Side-chain changes in a minibinder against a streptococcal YopX family protein

The site on this Streptococcus YopX family protein posed a mixed chemical problem: aromatic and aliphatic side chains lay beside a cluster of acidic ones, so a binder had to cover nonpolar surface while accommodating negative charge. No binding experiment was performed, and all structures and effects on binding described here were computational predictions.

Target sequence: MIPKFRVWDESRKIMGEVGKIDYVNRVVYSICNTHNDVCIPFDDSLLMQSTEFKDNCGEDIYVGDIVMLRYNGGEFEYYTVVSSDRDGYRLHNGKHGFLDLDCFSEDCIVRGNVYQDIRLLLESVEE

Starting binder sequence: QSSSARRSRIRFLTSHIKALQRKYDELQRRKAAGEKDAASIARRIRRAARIMAEDRRELKELASQ

Modelled complex:
Amino acid sequence: MIPKFRVWDESRKIMGEVGKIDYVNRVVYSICNTHNDVCIPFDDSLLMQSTEFKDNCGEDIYVGDIVMLRYNGGEFEYYTVVSSDRDGYRLHNGKHGFLDLDCFSEDCIVRGNVYQDIRLLLESVEE
Amino acid sequence: QSSSARRSRIRFLTSHIKALQRKYDELQRRKAAGEKDAASIARRIRRAARIMAEDRRELKELASQ
């Protein structure tokens, strides 16, 4: 299994796809569309591991993603994708309990991530 | 543990079991229809069943308090 990652560059506030992780030099290289990789020091790098599940639209789901889903015929709710050492990937929205990602991935729609889109979890009521 | 927190947990587990049961039934229909990825469907059926069993056990424990 070869893990796949995205990286949030905390310093530059940019999300990228990881091309290389260099443990000797302690840097992450993100793939950029200009063929020049961006070098991000470990201290500025926040990795998002791919869960290898896809959402309803076929988009890859990563740890730290924000998804929405509607189950039991209810309202859309926003969940954060989290990882557990023992239970694999879960969906969490700050209320009691967790949903299993494997079981519900096809019902999810990726809407953002916790680094760029935290407002989705705070959900505001229009006045 | 507060009475409000216990009631909230019971409500969540009941809803979660219902959602998992619906997903389980959907997966069983897809398996019967012979959809692709039969191994993935079978794995998800087993996982949904396991999680429902865990949720039902916790619900029983909360009911006995």
């Amino acid at each position: 299994m070869i893990p796949k990652f995205r990286v949030w560059d905390e310093s530059r506030k940019i999300m990228g796809e990881v091309g290389k992780i260099d443990y000797v030099n302690r840097v992450v290289y993100s793939i950029c569309n200009t063929h020049n990789d961006v070098c991000i020091p470990f201290d500025d790098s926040l990795l998002m591991q791919s869960t290898e599940f896809k959402d309803n639209c076929g988009e890859d789901i990563y740890v730290g993603d924000i998804v929405m889903l509607r189950y039991n015929g209810g309202e859309f709710e926003y969940y954060t994708v989290v990882s557990s050492d023992r239970d694999g990937y879960r969906l969490h929205n700050g209320k009691h309990g967790f949903l299993d990602l494997d079981c519900f991935s096809e019902d999810c729609i990726v809407r953002g991530n916790v680094y760029q889109d935290i407002r989705l979890l705070l959900e505001s009521v229009e006045e | 543990q507060s009475s409000s927190a216990r009631r909230s947990r019971i409500r969540f587990l009941t809803s979660h079991i219902k959602a998992l049961q619906r997903k389980y039934d959907e997966l069983q229909r897809r398996k019967a229809a012979g959809e692709k990825d039969a191994a993935s469907i079978a794995r998800r059926i087993r996982r949904a069943a396991r999680i429902m069993a865990e949720d039902r056990r916790e619900l029983k424990e909360l009911a006995s308090q």

The 65-residue binder met the target with two helices. The first ran past target Tyr71 and Asn72, the strand from His96 to Asp100 and the helix from Asp102 to Asp107. The second faced target Asp100, Asp102 and Glu106. Every change was made in the binder and judged against the reference, the best design up to that point, which was initially the starting sequence.

Round 1. Alanine 19, in the first helix, was changed to serine. The alanine had rested against target Tyr71 and Phe104, with its backbone hydrogen-bonded to Asn72. The change was expected to reduce affinity and was dropped. The variant could not be placed reliably on the target, possibly because a hydroxyl was poorly suited to the space between the aromatic rings.

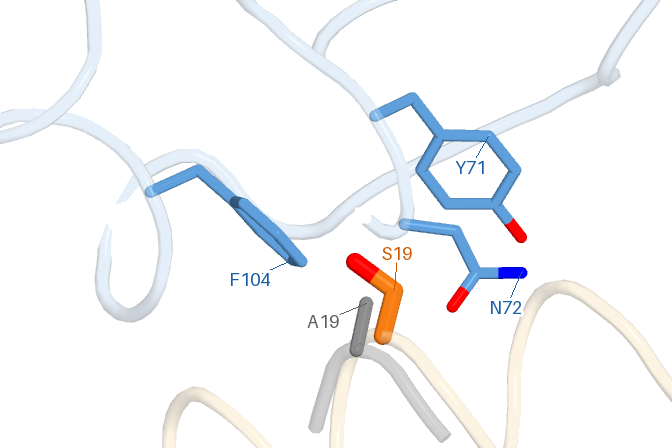
Alanine 19 to serine near target Tyr71, Asn72 and Phe104, with the old side chain gray, the new one orange and target residues blue. Throughout, dashed lines are the polar contacts of just the one model drawn; the description keeps to bonds found in a majority of the models.

Round 2. The same alanine 19, beside target Tyr71 and Phe104, was changed to histidine. This variant came out behind in the prediction, and its binding mode was uncertain. Together with the serine result, this suggested a snug position with little tolerance for added bulk or polarity.

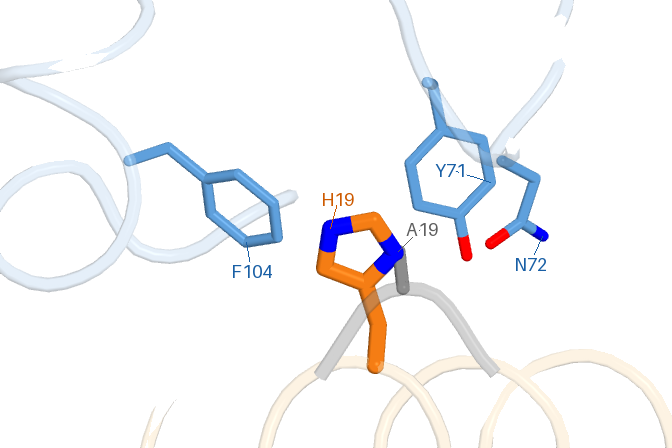
Alanine 19 to histidine, with target Tyr71, Asn72 and Phe104.

Round 3. Leucine 20 to methionine was combined with alanine 48 to tryptophan. The leucine had lain against target Cys103 and Phe104, while the alanine, in the second helix, had only grazed Cys103. The pair was predicted to diminish binding and was discarded. No dependable complex emerged; crowding by the tryptophan was plausible, but the two effects could not be separated.

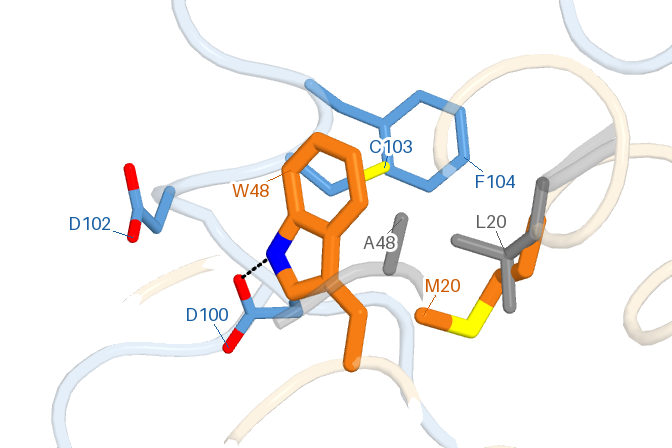
Leucine 20 to methionine and alanine 48 to tryptophan, with target Asp100, Asp102, Cys103 and Phe104.

Round 4. Leucine 20 to aspartate was paired with arginine 43 to lysine, altering both the contact with target Cys103 and Phe104 and a second-helix salt bridge to Asp102. The combination was expected to reduce affinity, and its placement was unresolved. A carboxylate on nonpolar surface near target acids was probably unfavorable, although the lysine may also have contributed.

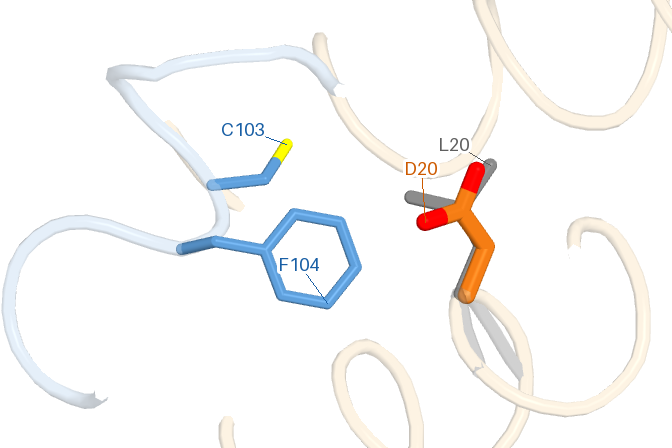
Leucine 20 to aspartate, overlaid on the reference pose, with target Cys103 and Phe104.

Round 5. Arginine 47 was changed to tyrosine. From the second helix, the arginine had formed a salt bridge with target Asp100, hydrogen-bonded to the Asp87 backbone and leaned on Asp102 and Cys103. The variant came out behind in the prediction, without a trustworthy pose. A neutral ring presumably could not replace a positive charge among these aspartates.

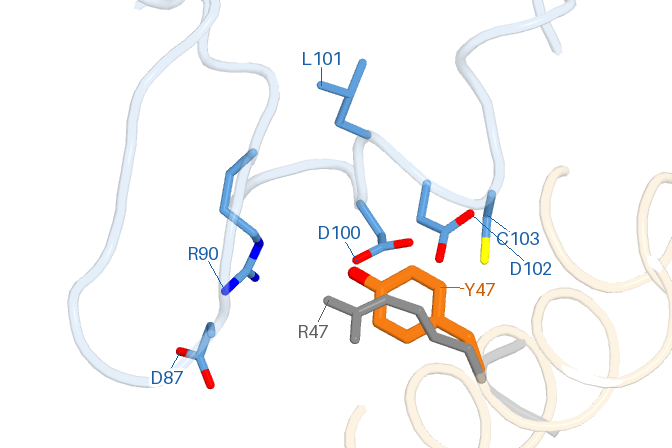
Arginine 47 to tyrosine, overlaid on the reference pose, with target Asp87, Arg90 and Asp100 through Cys103.

Round 6. Arginine 22, which had lain against target Asn72 from the first helix, was changed to asparagine. This was predicted to boost binding, and the variant became the reference. Asn22 made only marginal contact with Asn72, while binder Arg44 gained a hydrogen bond to the target Asp102 backbone. The shorter side chain may have let the binder settle differently, though the local contacts offered no clear explanation.

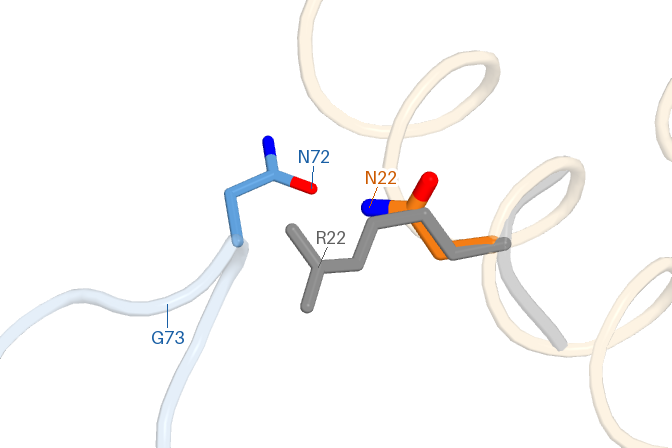
Arginine 22 to asparagine, with target Asn72 and Gly73.

Round 7. Arginine 30, a salt-bridge partner of target Glu106 late in the first helix, was changed to asparagine. The change was expected to reduce affinity sharply and was not kept. No reliable pose was found, consistent with a short, neutral amide being unable to maintain the ion pair.

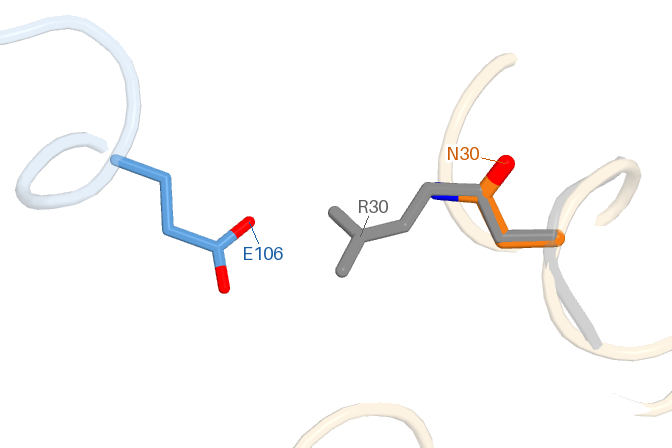
Arginine 30 to asparagine, overlaid on the reference pose, with target Glu106.

Round 8. Leucine 20 to tryptophan was tested with arginine 30 to lysine. The original residues had contacted target Cys103 and Phe104, and Glu106, respectively. The pair came out far behind in the prediction, and its position on the target was uncertain. The indole might have been too large, or the lysine an inadequate partner for the glutamate; this round could not distinguish them.

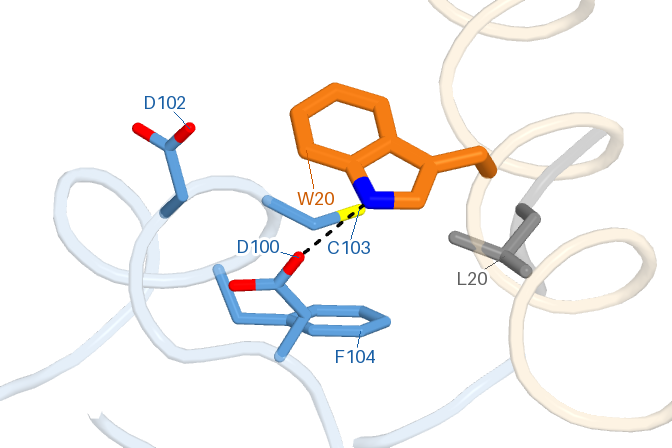
Leucine 20 to tryptophan, with target Asp100, Asp102, Cys103 and Phe104.

Round 9. Histidine 16 to phenylalanine was combined with alanine 19 to methionine. Both had made backbone hydrogen bonds, to target Tyr71 and Asn72 respectively, and they had packed against Leu99 and Phe104. The pair was predicted to diminish binding greatly, and no credible complex was obtained. Added bulk may have pushed the helix from the target loop, though neither change could be blamed individually.

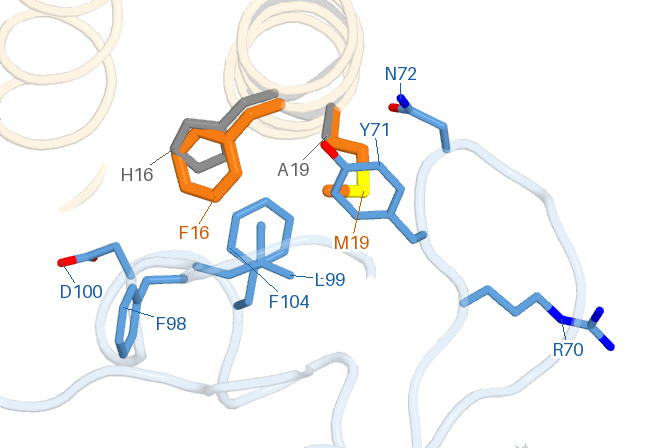
Histidine 16 to phenylalanine and alanine 19 to methionine, overlaid on the reference pose, with target residues including Tyr71, Asn72, Leu99 and Phe104.

Round 10. Arginine 30 to lysine was tested alone, at the salt bridge with target Glu106. It was expected to reduce affinity greatly, and again the pose was unreliable. Charge alone was apparently insufficient, suggesting a need for arginine's reach or its broad guanidinium group. This change could by itself have accounted for round 8.

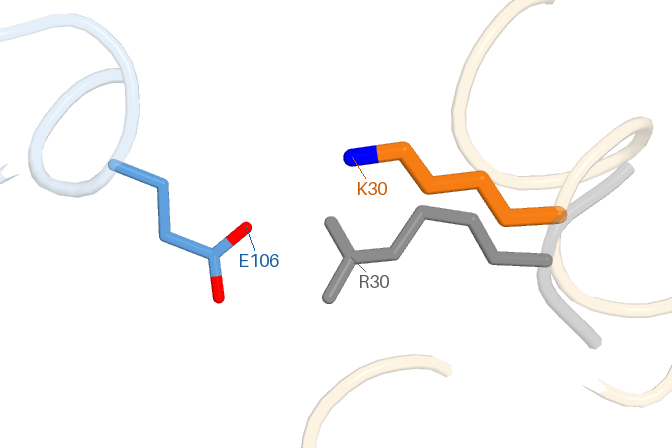
Arginine 30 to lysine, with target Glu106.

Round 11. Leucine 20 to methionine was joined with arginine 30 to methionine, replacing the residues that had met target Cys103, Phe104 and Glu106. The variant came out far behind in the prediction and lacked a well-defined binding mode. Loss of Arg30 was a likely cause given rounds 7 and 10, but Met20 was never tested alone.

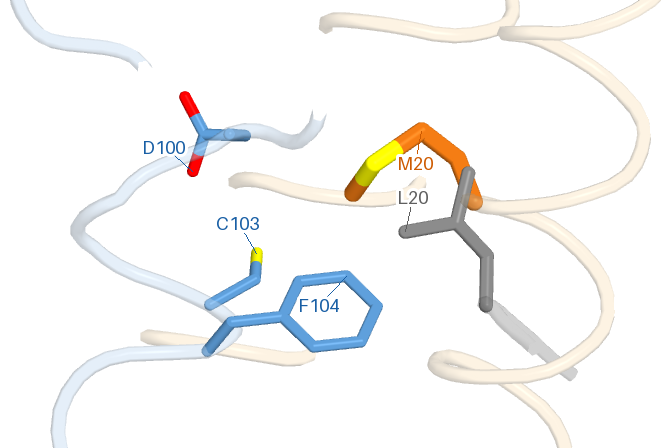
Leucine 20 to methionine, with target Asp100, Cys103 and Phe104.

Round 12. Phenylalanine 12, which had rested on target His96 from early in the first helix, was changed to tryptophan. This was expected to enhance affinity and was carried forward. Trp12 spread across target Tyr71 and the strand from His96 to Leu99. Binder Ala19 regained contact with Tyr71, while Ser15 and His16 lost packing against Tyr71 and Leu99, respectively. The wider coverage probably outweighed those losses.

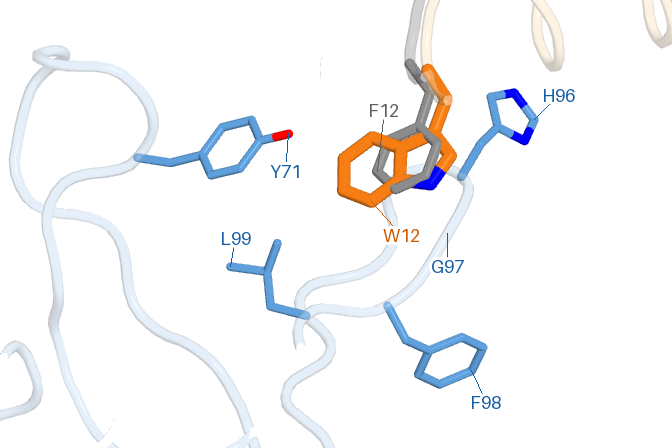
Phenylalanine 12 to tryptophan, with target Tyr71 and His96 through Leu99.

Round 13. Leucine 20, still against target Cys103 and Phe104, was changed to tyrosine. The variant came out ahead in the prediction and became the reference. Tyr20 kept those contacts, extended to Leu99 and Asp100, and hydrogen-bonded to the Asp100 backbone. Binder Trp12 and His16 gained hydrogen bonds to the backbone of target His96 and Phe98, respectively, and Lys23 reached Cys103, although Trp12 lost its packing on Tyr71, Gly97 and Leu99. A ring with a polar tip seemed well matched to a nonpolar patch bordered by accessible backbone.

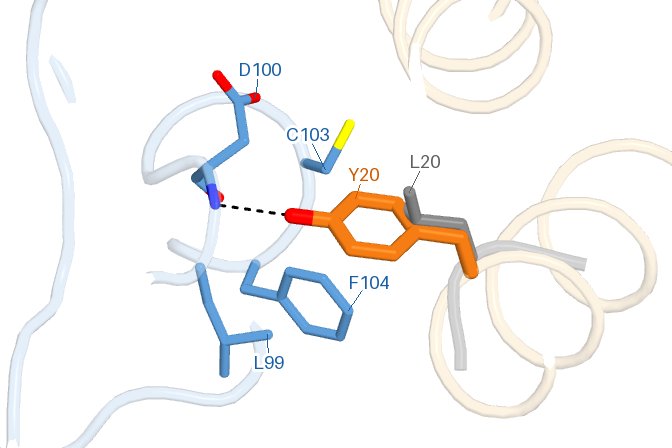
Leucine 20 to tyrosine, with target Leu99, Asp100, Cys103 and Phe104.

Round 14. Arginine 43, the salt-bridge partner of target Asp102, was changed to lysine on its own. This was predicted to diminish binding and was set aside. Lys43 scarcely reached Asp102. Binder Arg44 lost its packing there and a hydrogen bond to target Ser105, although Arg47 gained contact with Asp100 and Cys103. The shorter cation apparently could not hold the salt bridge.

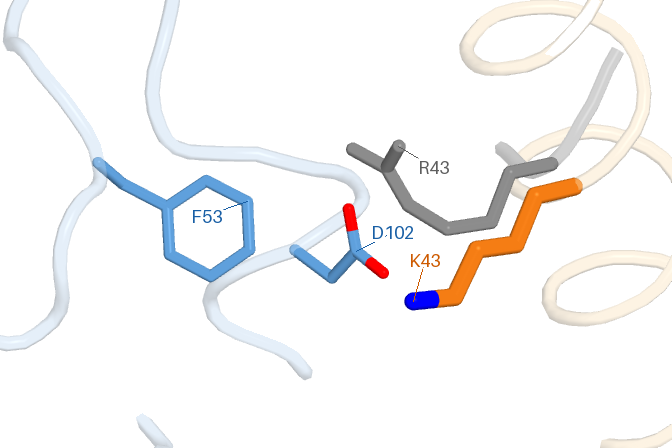
Arginine 43 to lysine, with target Phe53 and Asp102.

Round 15. Lysine 18, lying against target Asn72 from the first helix, was changed to tyrosine. The change was expected to reduce affinity, so the lysine stayed. Tyr18 also packed against Asn72 but found no new partner. Binder Arg47 gained contact with target Asp100 and Cys103, and Arg44 lost its bond to Ser105. These small shifts left the outcome largely unexplained.

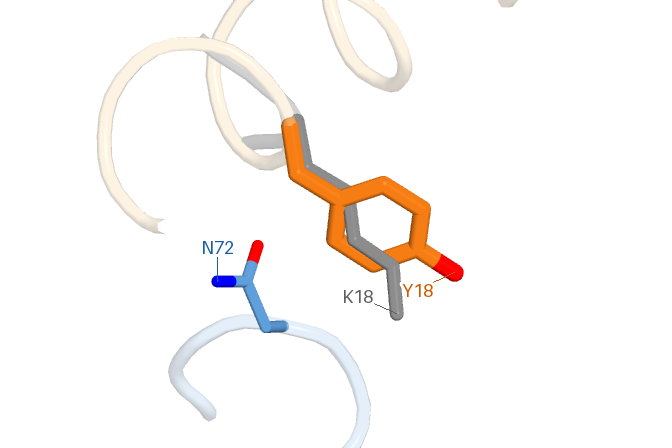
Lysine 18 to tyrosine, with target Asn72.

Round 16. Tryptophan 12 to arginine was combined with serine 15 to glutamine. The tryptophan had hydrogen-bonded to the target His96 backbone, and the serine to Tyr71 and Asn72. The pair was predicted to boost binding, and both changes were retained. Arg12 only brushed target Tyr71 and Gly94 through Gly97. Gln15 packed against Tyr71, bonded through its backbone to Tyr71 and Asn72, and through its side chain to Asn72. Binder Arg44 lost its bond to target Ser105. A closer fit to the loop may have helped, but neither change was isolated.

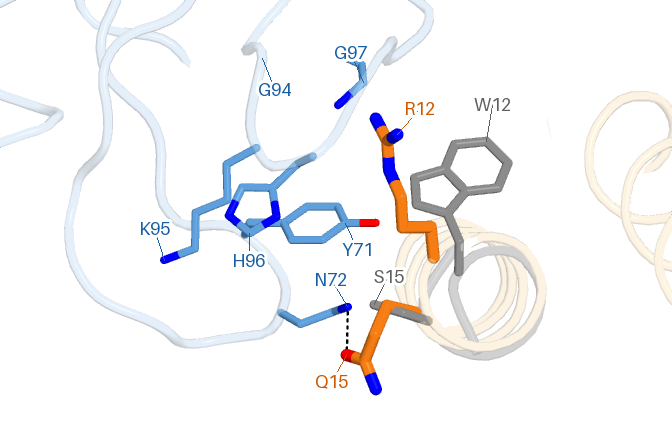
Tryptophan 12 to arginine and serine 15 to glutamine, with target Tyr71, Asn72 and Gly94 through Gly97.

Round 17. Lysine 23 was changed to arginine. The lysine had stretched from the first helix across target Cys103 and Phe104 to a salt bridge with Asp107. The variant came out far behind in the prediction and was dropped. Arg23 kept the salt bridge and the Phe104 contact, exchanging packing on Cys103 for a hydrogen bond to its backbone, and binder Glu26 was no longer close to the like-charged Asp107. These contacts did not explain so large a setback.

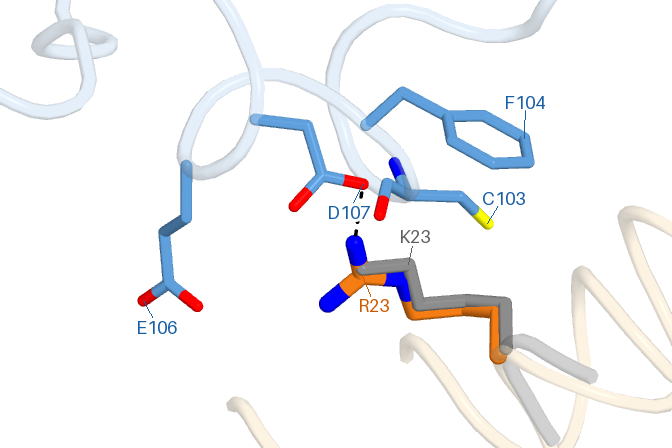
Lysine 23 to arginine, with target Cys103, Phe104, Glu106 and Asp107.

Round 18. Tyrosine 20 was changed back to leucine. The tyrosine had covered target Leu99, Asp100, Cys103 and Phe104 and bonded to the Asp100 backbone. The reversal was expected to reduce affinity markedly, and the tyrosine was kept. The variant could not be positioned with confidence. Since leucine had served in earlier references, the interface had perhaps come to depend on the ring and its hydroxyl.

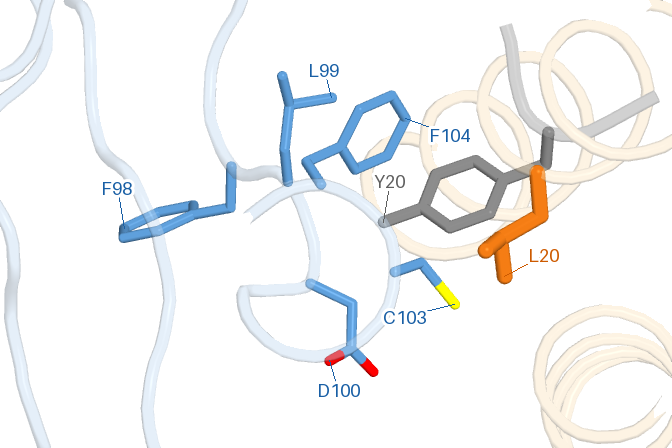
Tyrosine 20 to leucine, with target Phe98, Leu99, Asp100, Cys103 and Phe104.

Round 19. Arginine 44, in the second helix, was changed to tyrosine. The arginine had formed salt bridges with target Asp102 and Glu106, packed against Asp102 and bonded to its backbone. The change was predicted to diminish binding severely and was rejected. Tyr44 retained only the packing, and binder Arg43 lost its own salt bridge to Asp102. Around target Asp100, binder Tyr20 traded packing for a hydrogen bond, Arg47 gained contact and Ile51 lost it. Removing the charge probably disrupted the wider network of ion pairs.

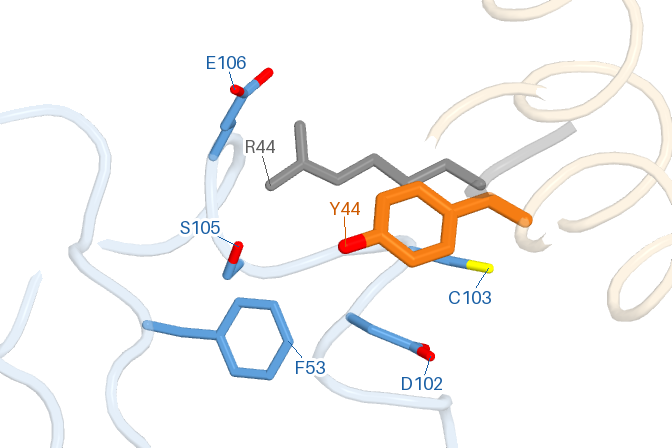
Arginine 44 to tyrosine, with target Phe53, Asp102, Cys103, Ser105 and Glu106.

The best design overall was the reference from round 16, which differed from the start by Arg12, Gln15, Tyr20 and Asn22. It came out far ahead of the starting design in the prediction, with a confidently modelled interface.

Final binder sequence: QSSSARRSRIRRLTQHIKAYQNKYDELQRRKAAGEKDAASIARRIRRAARIMAEDRRELKELASQ

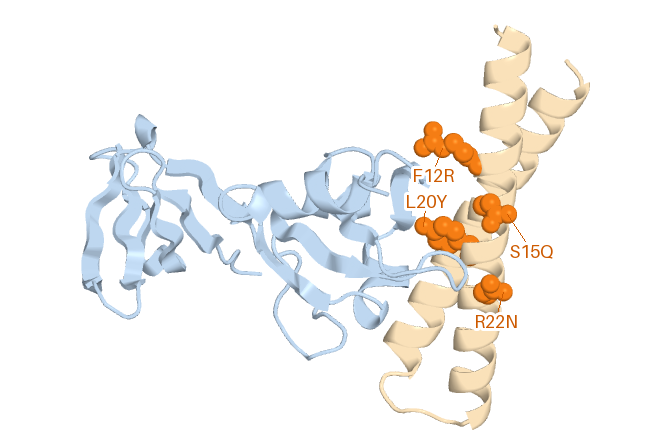
The final complex, with the target pale blue, the binder pale orange and side chains that differ from the start as orange spheres.

The predictions favored a binder with tyrosine at position 20, covering target Leu99, Cys103 and Phe104 and bonding to the Asp100 backbone. Near target Tyr71 and Asn72, they favored a small alanine at 19, lysine at 18, asparagine at 22, and glutamine at 15 together with arginine at 12, with His16 bonding to the target strand. The acidic cluster called for specific cations: arginines at 30, 43, 44 and 47 for target Asp100, Asp102 and Glu106, and lysine at 23 for Asp107. The predictions argued against larger or polar residues at 19, a return to leucine at 20, neutral replacements for the salt-bridging arginines, and treating lysine and arginine as interchangeable.